# Reading a nanobody interface on a YbaK domain protein

The surface covered by this nanobody belonged to a YbaK/aminoacyl-tRNA synthetase-associated domain-containing protein from Bacillota. It comprised a small alanine-glycine loop with accessible backbone, an acidic stretch running into a helix, a hydrophobic patch of isoleucine and valine, and a loop bearing an asparagine and a tryptophan.

Target sequence: MNKTEIYQYLTENNIWYEITKHEAVYNMEELKAVELPYPEWDAKNLFVRDDKKRNYYLITVKGEKRVDLKEFRKQNGLRNLSFASEADLMEYMRLTPGAVSPLGLLNDPEHQVQFYLDAELAGNKIGVHPNDNTATVWMETDDLIKLIQNNGNEVHVVNI

Starting nanobody: QVQLVESGGGLVQAGGSLRLSCTASGRTSDINVVAWFRQAPGKERDRVSAIIAFVGAEWYHDSVKGRFTISRDNAKNTVYLQMNSLKPEDTAVYYCAAKAPRPRPPSPRQYYWGQGTQVTVSS

All structures were predicted, and every outcome was computed from them rather than measured. Each step mutated the reference, meaning the best design so far, and was compared with it. Residues are numbered sequentially along each chain, without an antibody numbering scheme.

## CDR2 and the hydrophobic patch

Step 1 combined I52M and E58T in CDR2. Ile52 had rested against target Ala122, and the backbone of Glu58 had hydrogen-bonded to target Asn159. The variant scored below the reference. Met52 still reached Ala122, but Thr58 made no lasting contact. Because the lost bond came from the backbone, a local shift of the chain may have been responsible.

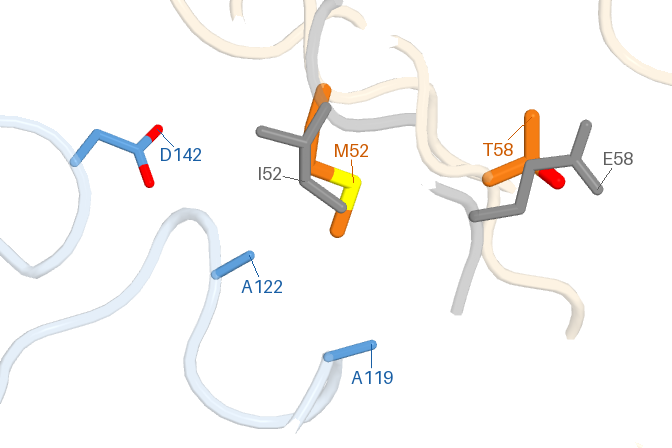
I52M and E58T are shown with target Ala119, Ala122 and Asp142, with old side chains in gray, new ones in orange and target residues in blue. Here and below, any dashes link polar atoms that lie close in one sampled model; the text counts only contacts that most of the models share.

Step 2 paired F54E with P108W. Phe54 had lain against Asp142, Ile145 and Lys146 of the target, and Pro108 in CDR3 against target Trp16. Predicted affinity was far lower, and the nanobody could not be placed reliably. Glutamate beside an aspartate and a hydrophobic side chain was a plausible liability, as was tryptophan's bulk in place of a compact proline.

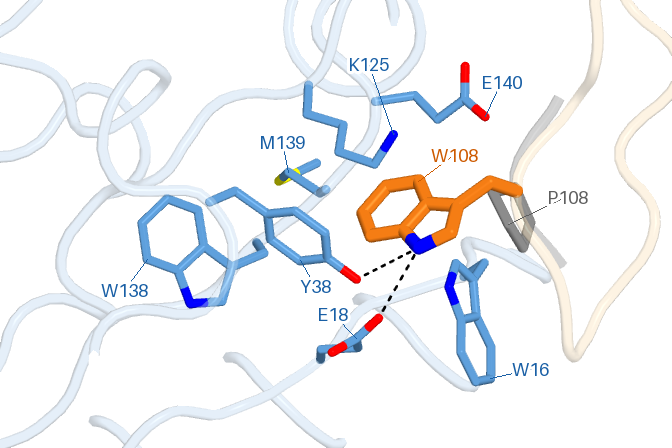
P108W is shown among target residues including Trp16, Trp138 and Glu140.

Step 3 introduced F54G, E58R, W59P and P108T. Alongside the positions already described, it altered Trp59, which had covered target Ala119 and Glu120. The modelled interface deteriorated sharply, leaving no dependable pose. Removing two aromatic side chains probably cost packing, while glycine and proline could also have reshaped CDR2.

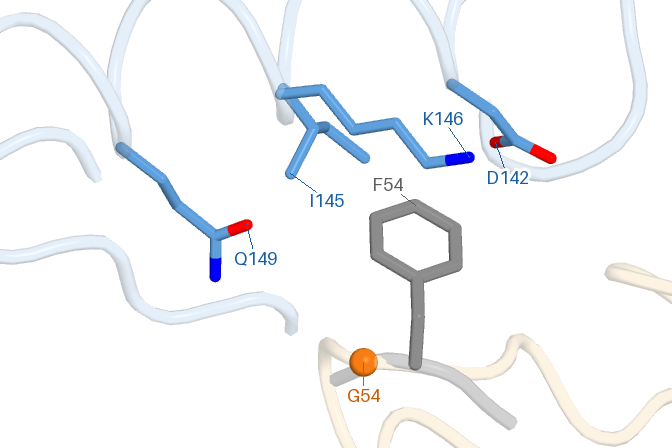
F54G is shown near target Asp142, Ile145, Lys146 and Gln149, with the variant laid onto the earlier design's pose.

Step 4 made F54W and W59N, changing the aromatic residues that had met target Ile145 and Glu120, respectively. This design scored far below the reference, and its binding position was uncertain. Keeping a ring at position 54 was not enough here: tryptophan may have fitted poorly, or the loss of Trp59 may have dominated.

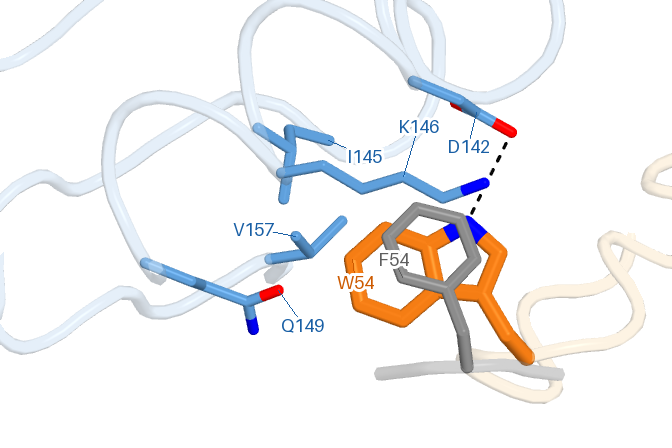
F54W is shown beside target Asp142, Ile145, Lys146 and Val157.

Step 5 tested F54R alone, replacing the ring that had leaned on the target helix around Ile145. Predicted affinity was much lower. Arg54 hydrogen-bonded to target Gln149 and lay against it and Lys146, but the packing on Asp142 and Ile145 was gone. The new bond apparently could not repay the lost hydrophobic contact and the positive charge placed beside Lys146.

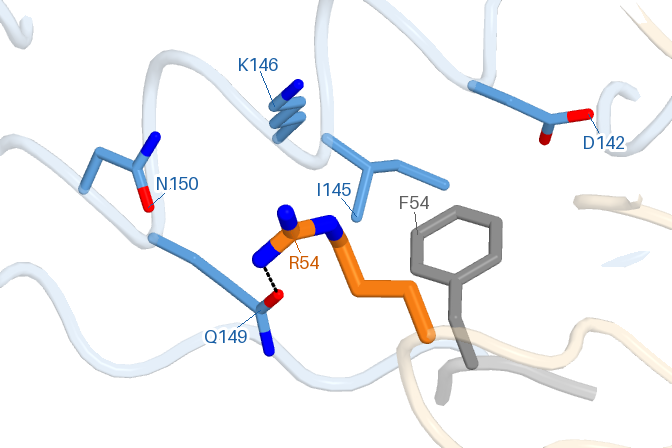
F54R is shown with target Asp142, Ile145, Lys146 and Gln149.

## The target strand and neighbouring loops

Step 6 joined N32F in CDR1 to A57P in CDR2. Asn32 had only grazed target Asp142, whereas Ala57 had sat against Val157 on a target strand. The variant scored far below the reference and yielded no trustworthy pose. Proline might have strained the backbone, but its effect could not be separated from that of the added phenylalanine.

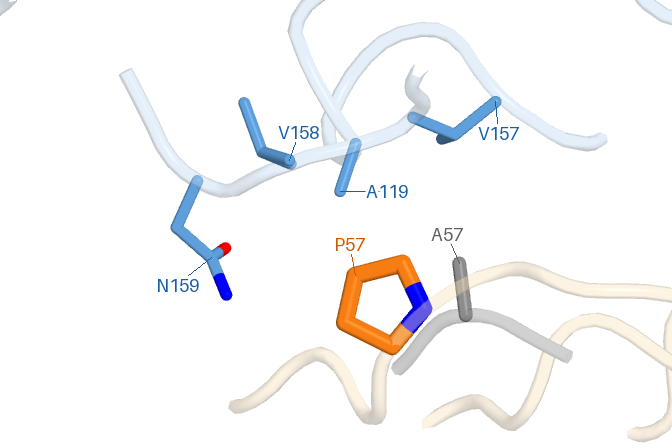
A57P is shown near target Ala119, Val157, Val158 and Asn159.

Step 7 tried N32K and E58D, at the light contact with target Asp142 and the backbone bond to target Asn159. The modelled interface deteriorated greatly. Although lysine near an aspartate looked reasonable and the other mutation preserved charge, no reliable arrangement emerged, so the contacts offered no explanation.

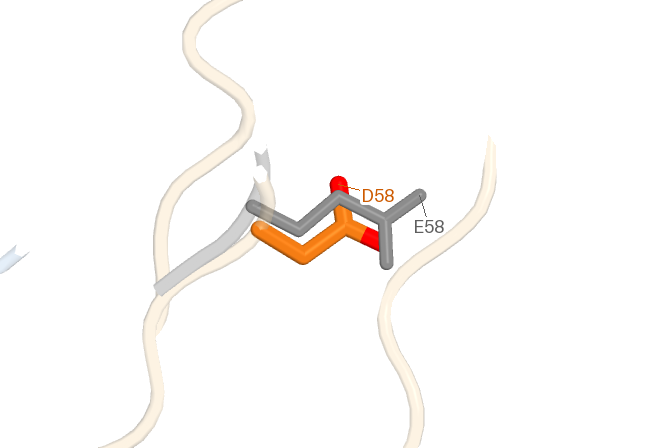
E58D is shown with no target residue close enough to be drawn.

Step 8 combined F54I and E58A with P105H and Y111M. The CDR2 residues had contacted the target's Ile145 helix and Asn159. In CDR3, Pro105 had touched target Asn14, and Tyr111 had hydrogen-bonded to the backbone of target Gly123. Predicted affinity was far lower, with the pose unresolved. Methionine lacks tyrosine's hydroxyl, which was one possible cost among several.

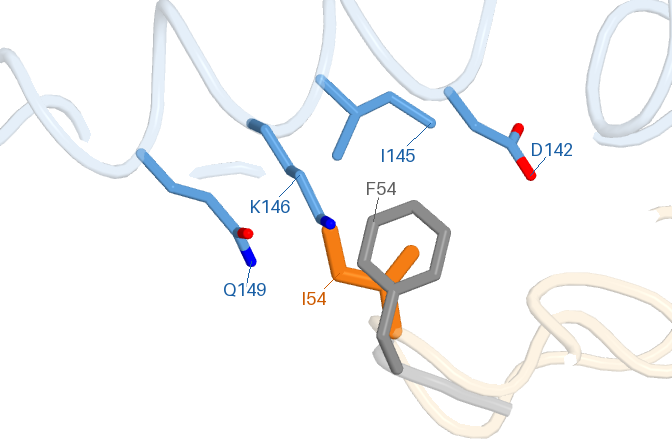
F54I is shown against target Asp142, Ile145, Lys146 and Gln149.

## Around the alanine-glycine loop

Step 9 introduced V33E and S107E. Val33 had packed against target Gly123, and Ser107 had brushed target Trp16. The design scored far below the reference. Glu33 only skimmed target Ala122 and Gly123, while Glu107 remained marginal at Trp16. Extra negative charge probably suited this acidic surface poorly, particularly near target Asp142.

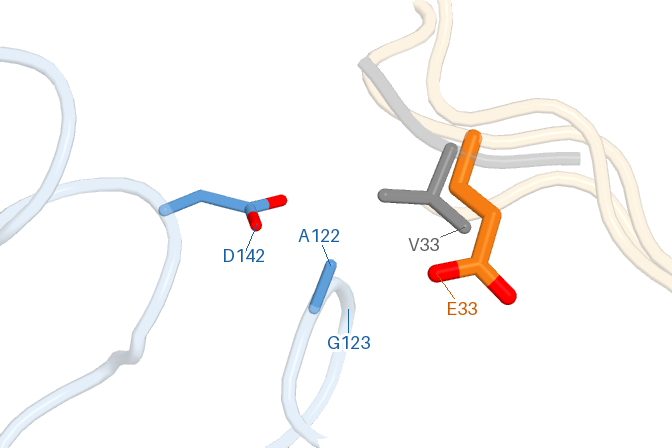
V33E is shown beside target Ala122, Gly123 and Asp142.

Step 10 made K99S and S107P. Lys99 had formed a salt bridge with target Glu140 and had both touched and hydrogen-bonded to target Gly123, while Ser107 had little contact. The modelled interface deteriorated severely, and no convincing pose remained. Serine, short and neutral, was unlikely to replace lysine's interactions, and proline may also have distorted CDR3.

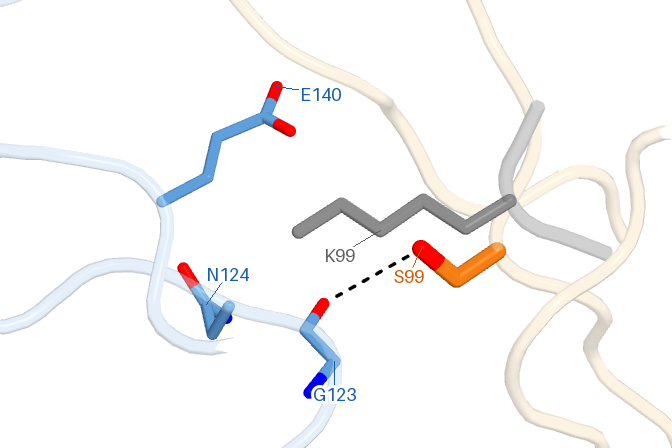
K99S is shown with target Gly123, Asn124 and Glu140.

Step 11 used I52F alone to enlarge the side chain resting on target Ala122. Predicted affinity was lower. Phe52 kept that contact, and binder Arg109 gained a salt bridge to target Glu140. However, binder Val33, Phe54 and Lys99 lost their respective contacts with target Gly123, Ile145 and Glu140, suggesting that the ring displaced its neighbours.

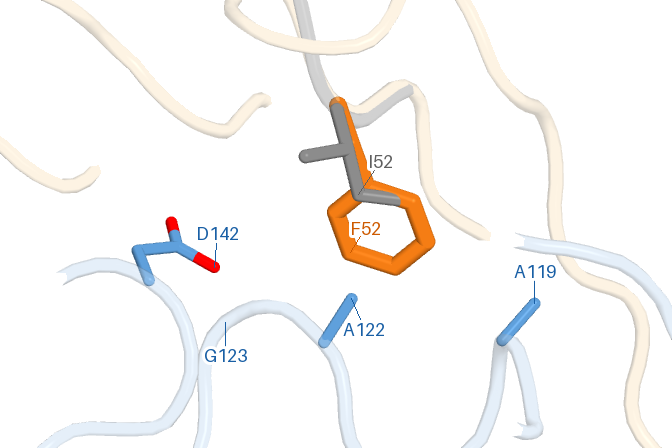
I52F is shown near target Ala119, Ala122, Gly123 and Asp142.

Step 12 brought together F54I, V55S, P106M and P108M. The original residues had met the target at the Ile145 helix, Val157, Asn14 and Trp16, in that order. The variant scored far below the reference and could not be positioned with confidence. Reduced CDR2 packing and a more flexible CDR3 were both plausible causes.

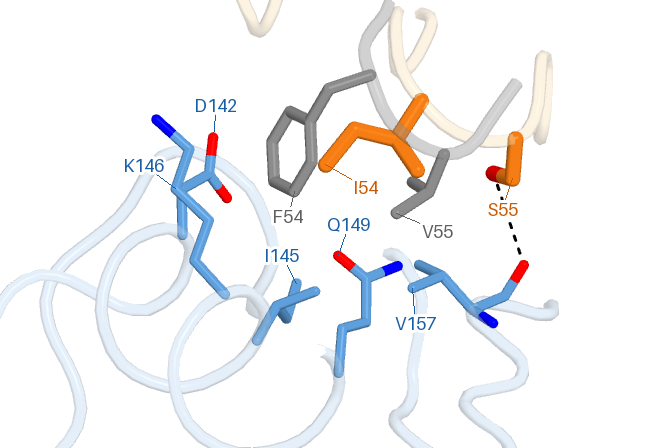
F54I and V55S are shown with target Asp142, Ile145, Gln149 and Val157.

Step 13 applied V33I to the reference, still the starting nanobody, lengthening the side chain that had touched target Gly123. The modelled interface improved, and this variant became the reference. Ile33 packed against target Ala122 and Asp142. Its extra carbon probably filled available space without adding charge.

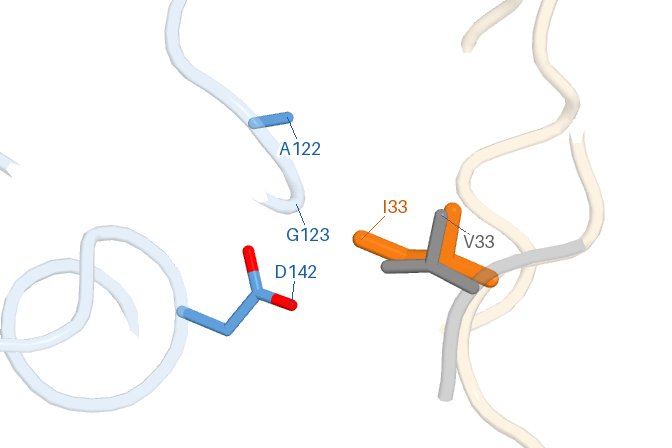
V33I is shown next to target Ala122, Gly123 and Asp142.

## CDR3 and the acidic stretch

Step 14 combined I33Y, V55M, R102K and R109W. Ile33 had contacted target Ala122 and Asp142, and Val55 target Val157. In this reference, both arginines had formed salt bridges with target Asp143, and Arg109 had also engaged target Glu140. Predicted affinity was essentially unchanged, so the reference was kept.

Tyr33 hydrogen-bonded to the backbone of target Ala122, and Met55 spread across target Ile145, Gln149, Val155 and Val157. Trp109 covered the acidic stretch and hydrogen-bonded to Asp143, while Lys102 found no stable partner. The added packing may have been offset by the lost salt bridges.

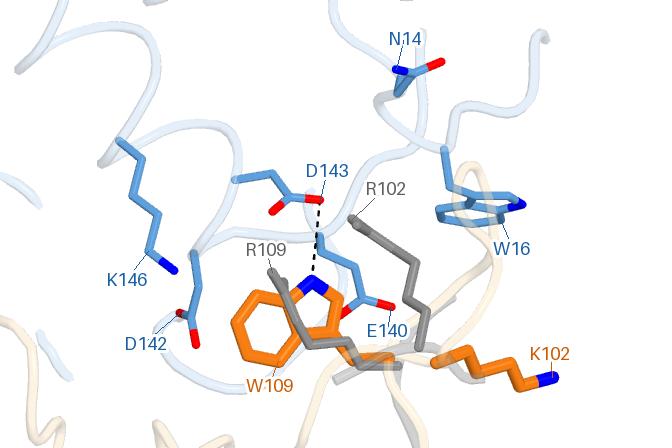
R109W and R102K are shown with target residues including Glu140, Asp142, Asp143 and Lys146.

Step 15 introduced V55A, A57V, K99R and P106N. Val55 and Ala57 had both rested on target Val157, Lys99 had bonded to the backbone of target Gly123, and Pro106 now only grazed the target loop from Asn14 to Trp16. The variant scored above the reference, and all four mutations were carried forward.

Arg99 gave up the Gly123 hydrogen bond but formed salt bridges with target Glu140 and Asp142. Asn106 packed against target Asn14 and hydrogen-bonded to the backbone of target Ile15. Ala55 retained the Val157 contact, whereas Val57 touched the target only lightly. The new polar interactions were a likely source of the gain, although no mutation was tested separately.

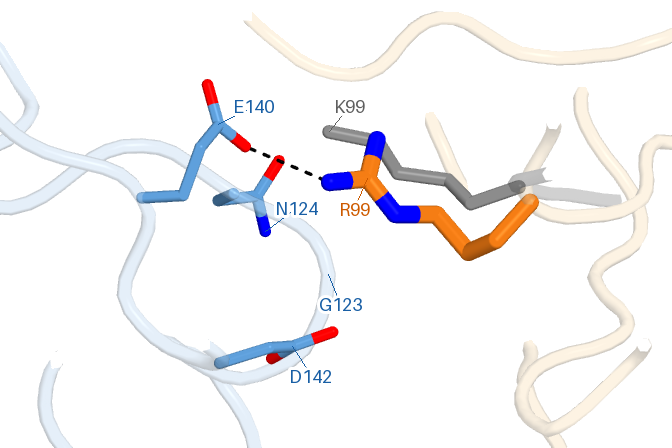
K99R is shown with target Gly123, Asn124, Glu140 and Asp142.

Step 16 paired S107Q with R109Y. Ser107 had skimmed target Trp16, while Arg109 had lain against target Glu140 and paired with target Asp143, close to the positive charge of target Lys146. Predicted affinity was higher, and both mutations entered the reference.

Gln107 remained peripheral. Tyr109 packed against Glu140 and hydrogen-bonded to it through its own backbone, and binder Pro105 regained contact with target Asn14. Keeping the packing while removing repulsion from Lys146 may have outweighed the lost salt bridge.

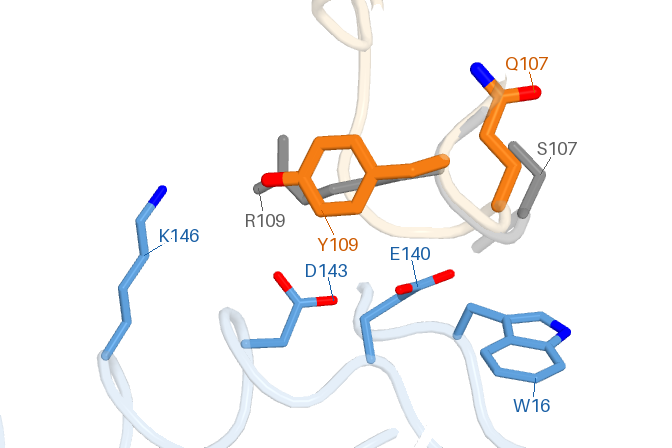
R109Y and S107Q are shown near target Trp16, Glu140, Asp143 and Lys146.

Step 17 made F54R, N106Y, P108L and Y109W. Phe54 had covered target Asp142 and Ile145, Asn106 had shared a backbone hydrogen bond with target Asn14, and Pro108 and Tyr109 had met target Trp16 and Glu140. The modelled interface deteriorated sharply.

Arg54 and Tyr106 had no persistent contacts, and Leu108 scarcely reached Trp16. Binder Ala55 and Pro105 also lost their packing, although Trp109 lay against target Glu140 and Asp142 and hydrogen-bonded to Asp143. F54R had been damaging alone and probably contributed again.

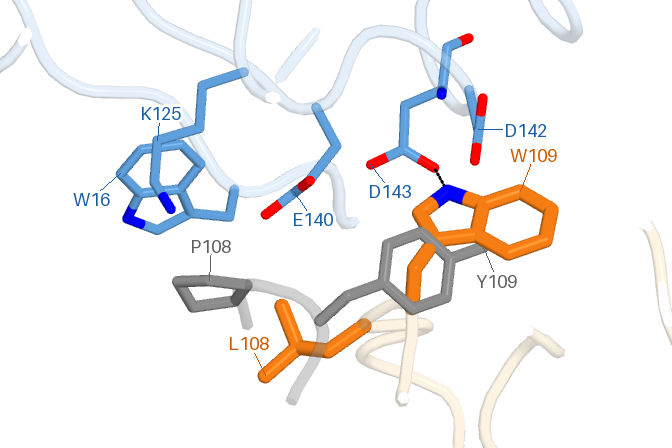
Y109W and P108L are shown with target Trp16, Glu140, Asp142 and Asp143.

Step 18 combined I52V, R102H, Y109N and Y111F. Ile52 had touched target Ala119 and Ala122, Arg102 had paired with target Asp143, and the tyrosines had hydrogen-bonded to target Glu140 and Gly123. The design scored far below the reference, with no reliable pose. Smaller side chains, a lost charge and a missing hydroxyl may together have removed too much support.

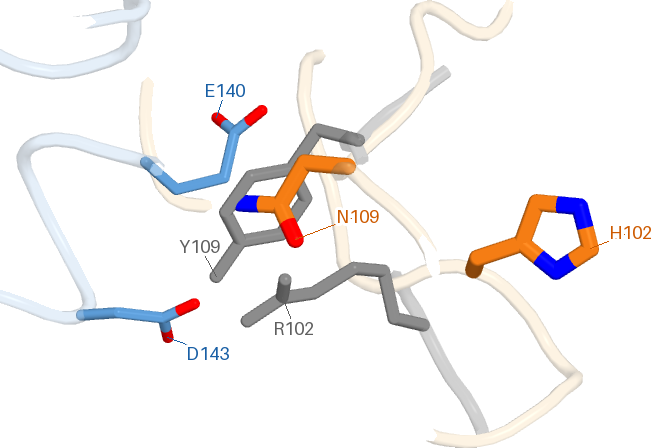
Y109N and R102H are shown beside target Glu140 and Asp143.

## The assembled interface

The best design was the reference established in step 16, which scored far above the starting nanobody. It carried V33I, V55A, A57V, K99R, P106N, S107Q and R109Y.

Final nanobody: QVQLVESGGGLVQAGGSLRLSCTASGRTSDINIVAWFRQAPGKERDRVSAIIAFAGVEWYHDSVKGRFTISRDNAKNTVYLQMNSLKPEDTAVYYCAARAPRPRPNQPYQYYWGQGTQVTVSS

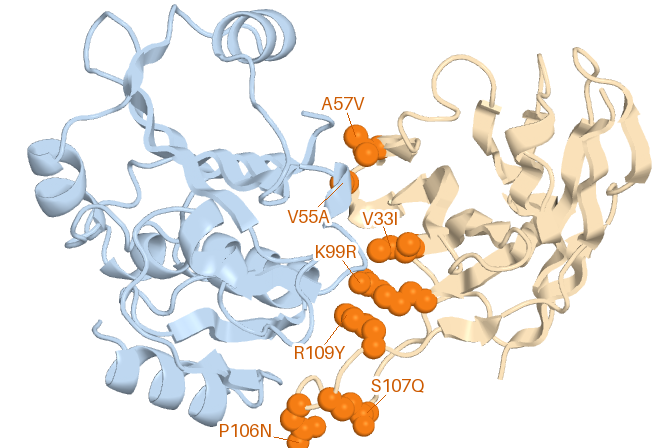
The whole final complex is shown with the target in pale blue, the binder in pale orange and the side chains that differ from the start as orange spheres.

The predictions favored a binder that preserved hydrophobic packing in CDR2: Ile52 on target Ala119 and Ala122, Phe54 on target Asp142 and Ile145, Trp59 on target Glu120, and a nonpolar residue at 55 on target Val157. They also favored isoleucine over valine at binder position 33, although its direct contacts did not persist in the final model. Framework Arg47 and CDR3 Tyr111 supplied hydrogen bonds to the target backbone between Glu120 and Gly123, while the backbone of Glu58 bonded to target Asn159.

Along the acidic stretch, the favored binder offered arginines at 99 and 102 to target Asp142 and Asp143, and a neutral aromatic residue at 109 to target Glu140. Its Pro105, Asn106 and Pro108 held the target's Asn14 and Trp16 loop.

The clearest changes to avoid in these predictions were arginine at binder position 54 and phenylalanine at 52, each tested alone. Combined mutations argued more tentatively against any other replacement of Phe54, added negative charge near the acidic stretch, and the loss of Glu58, Trp59, Pro108, Tyr111 or the positive charge at 99.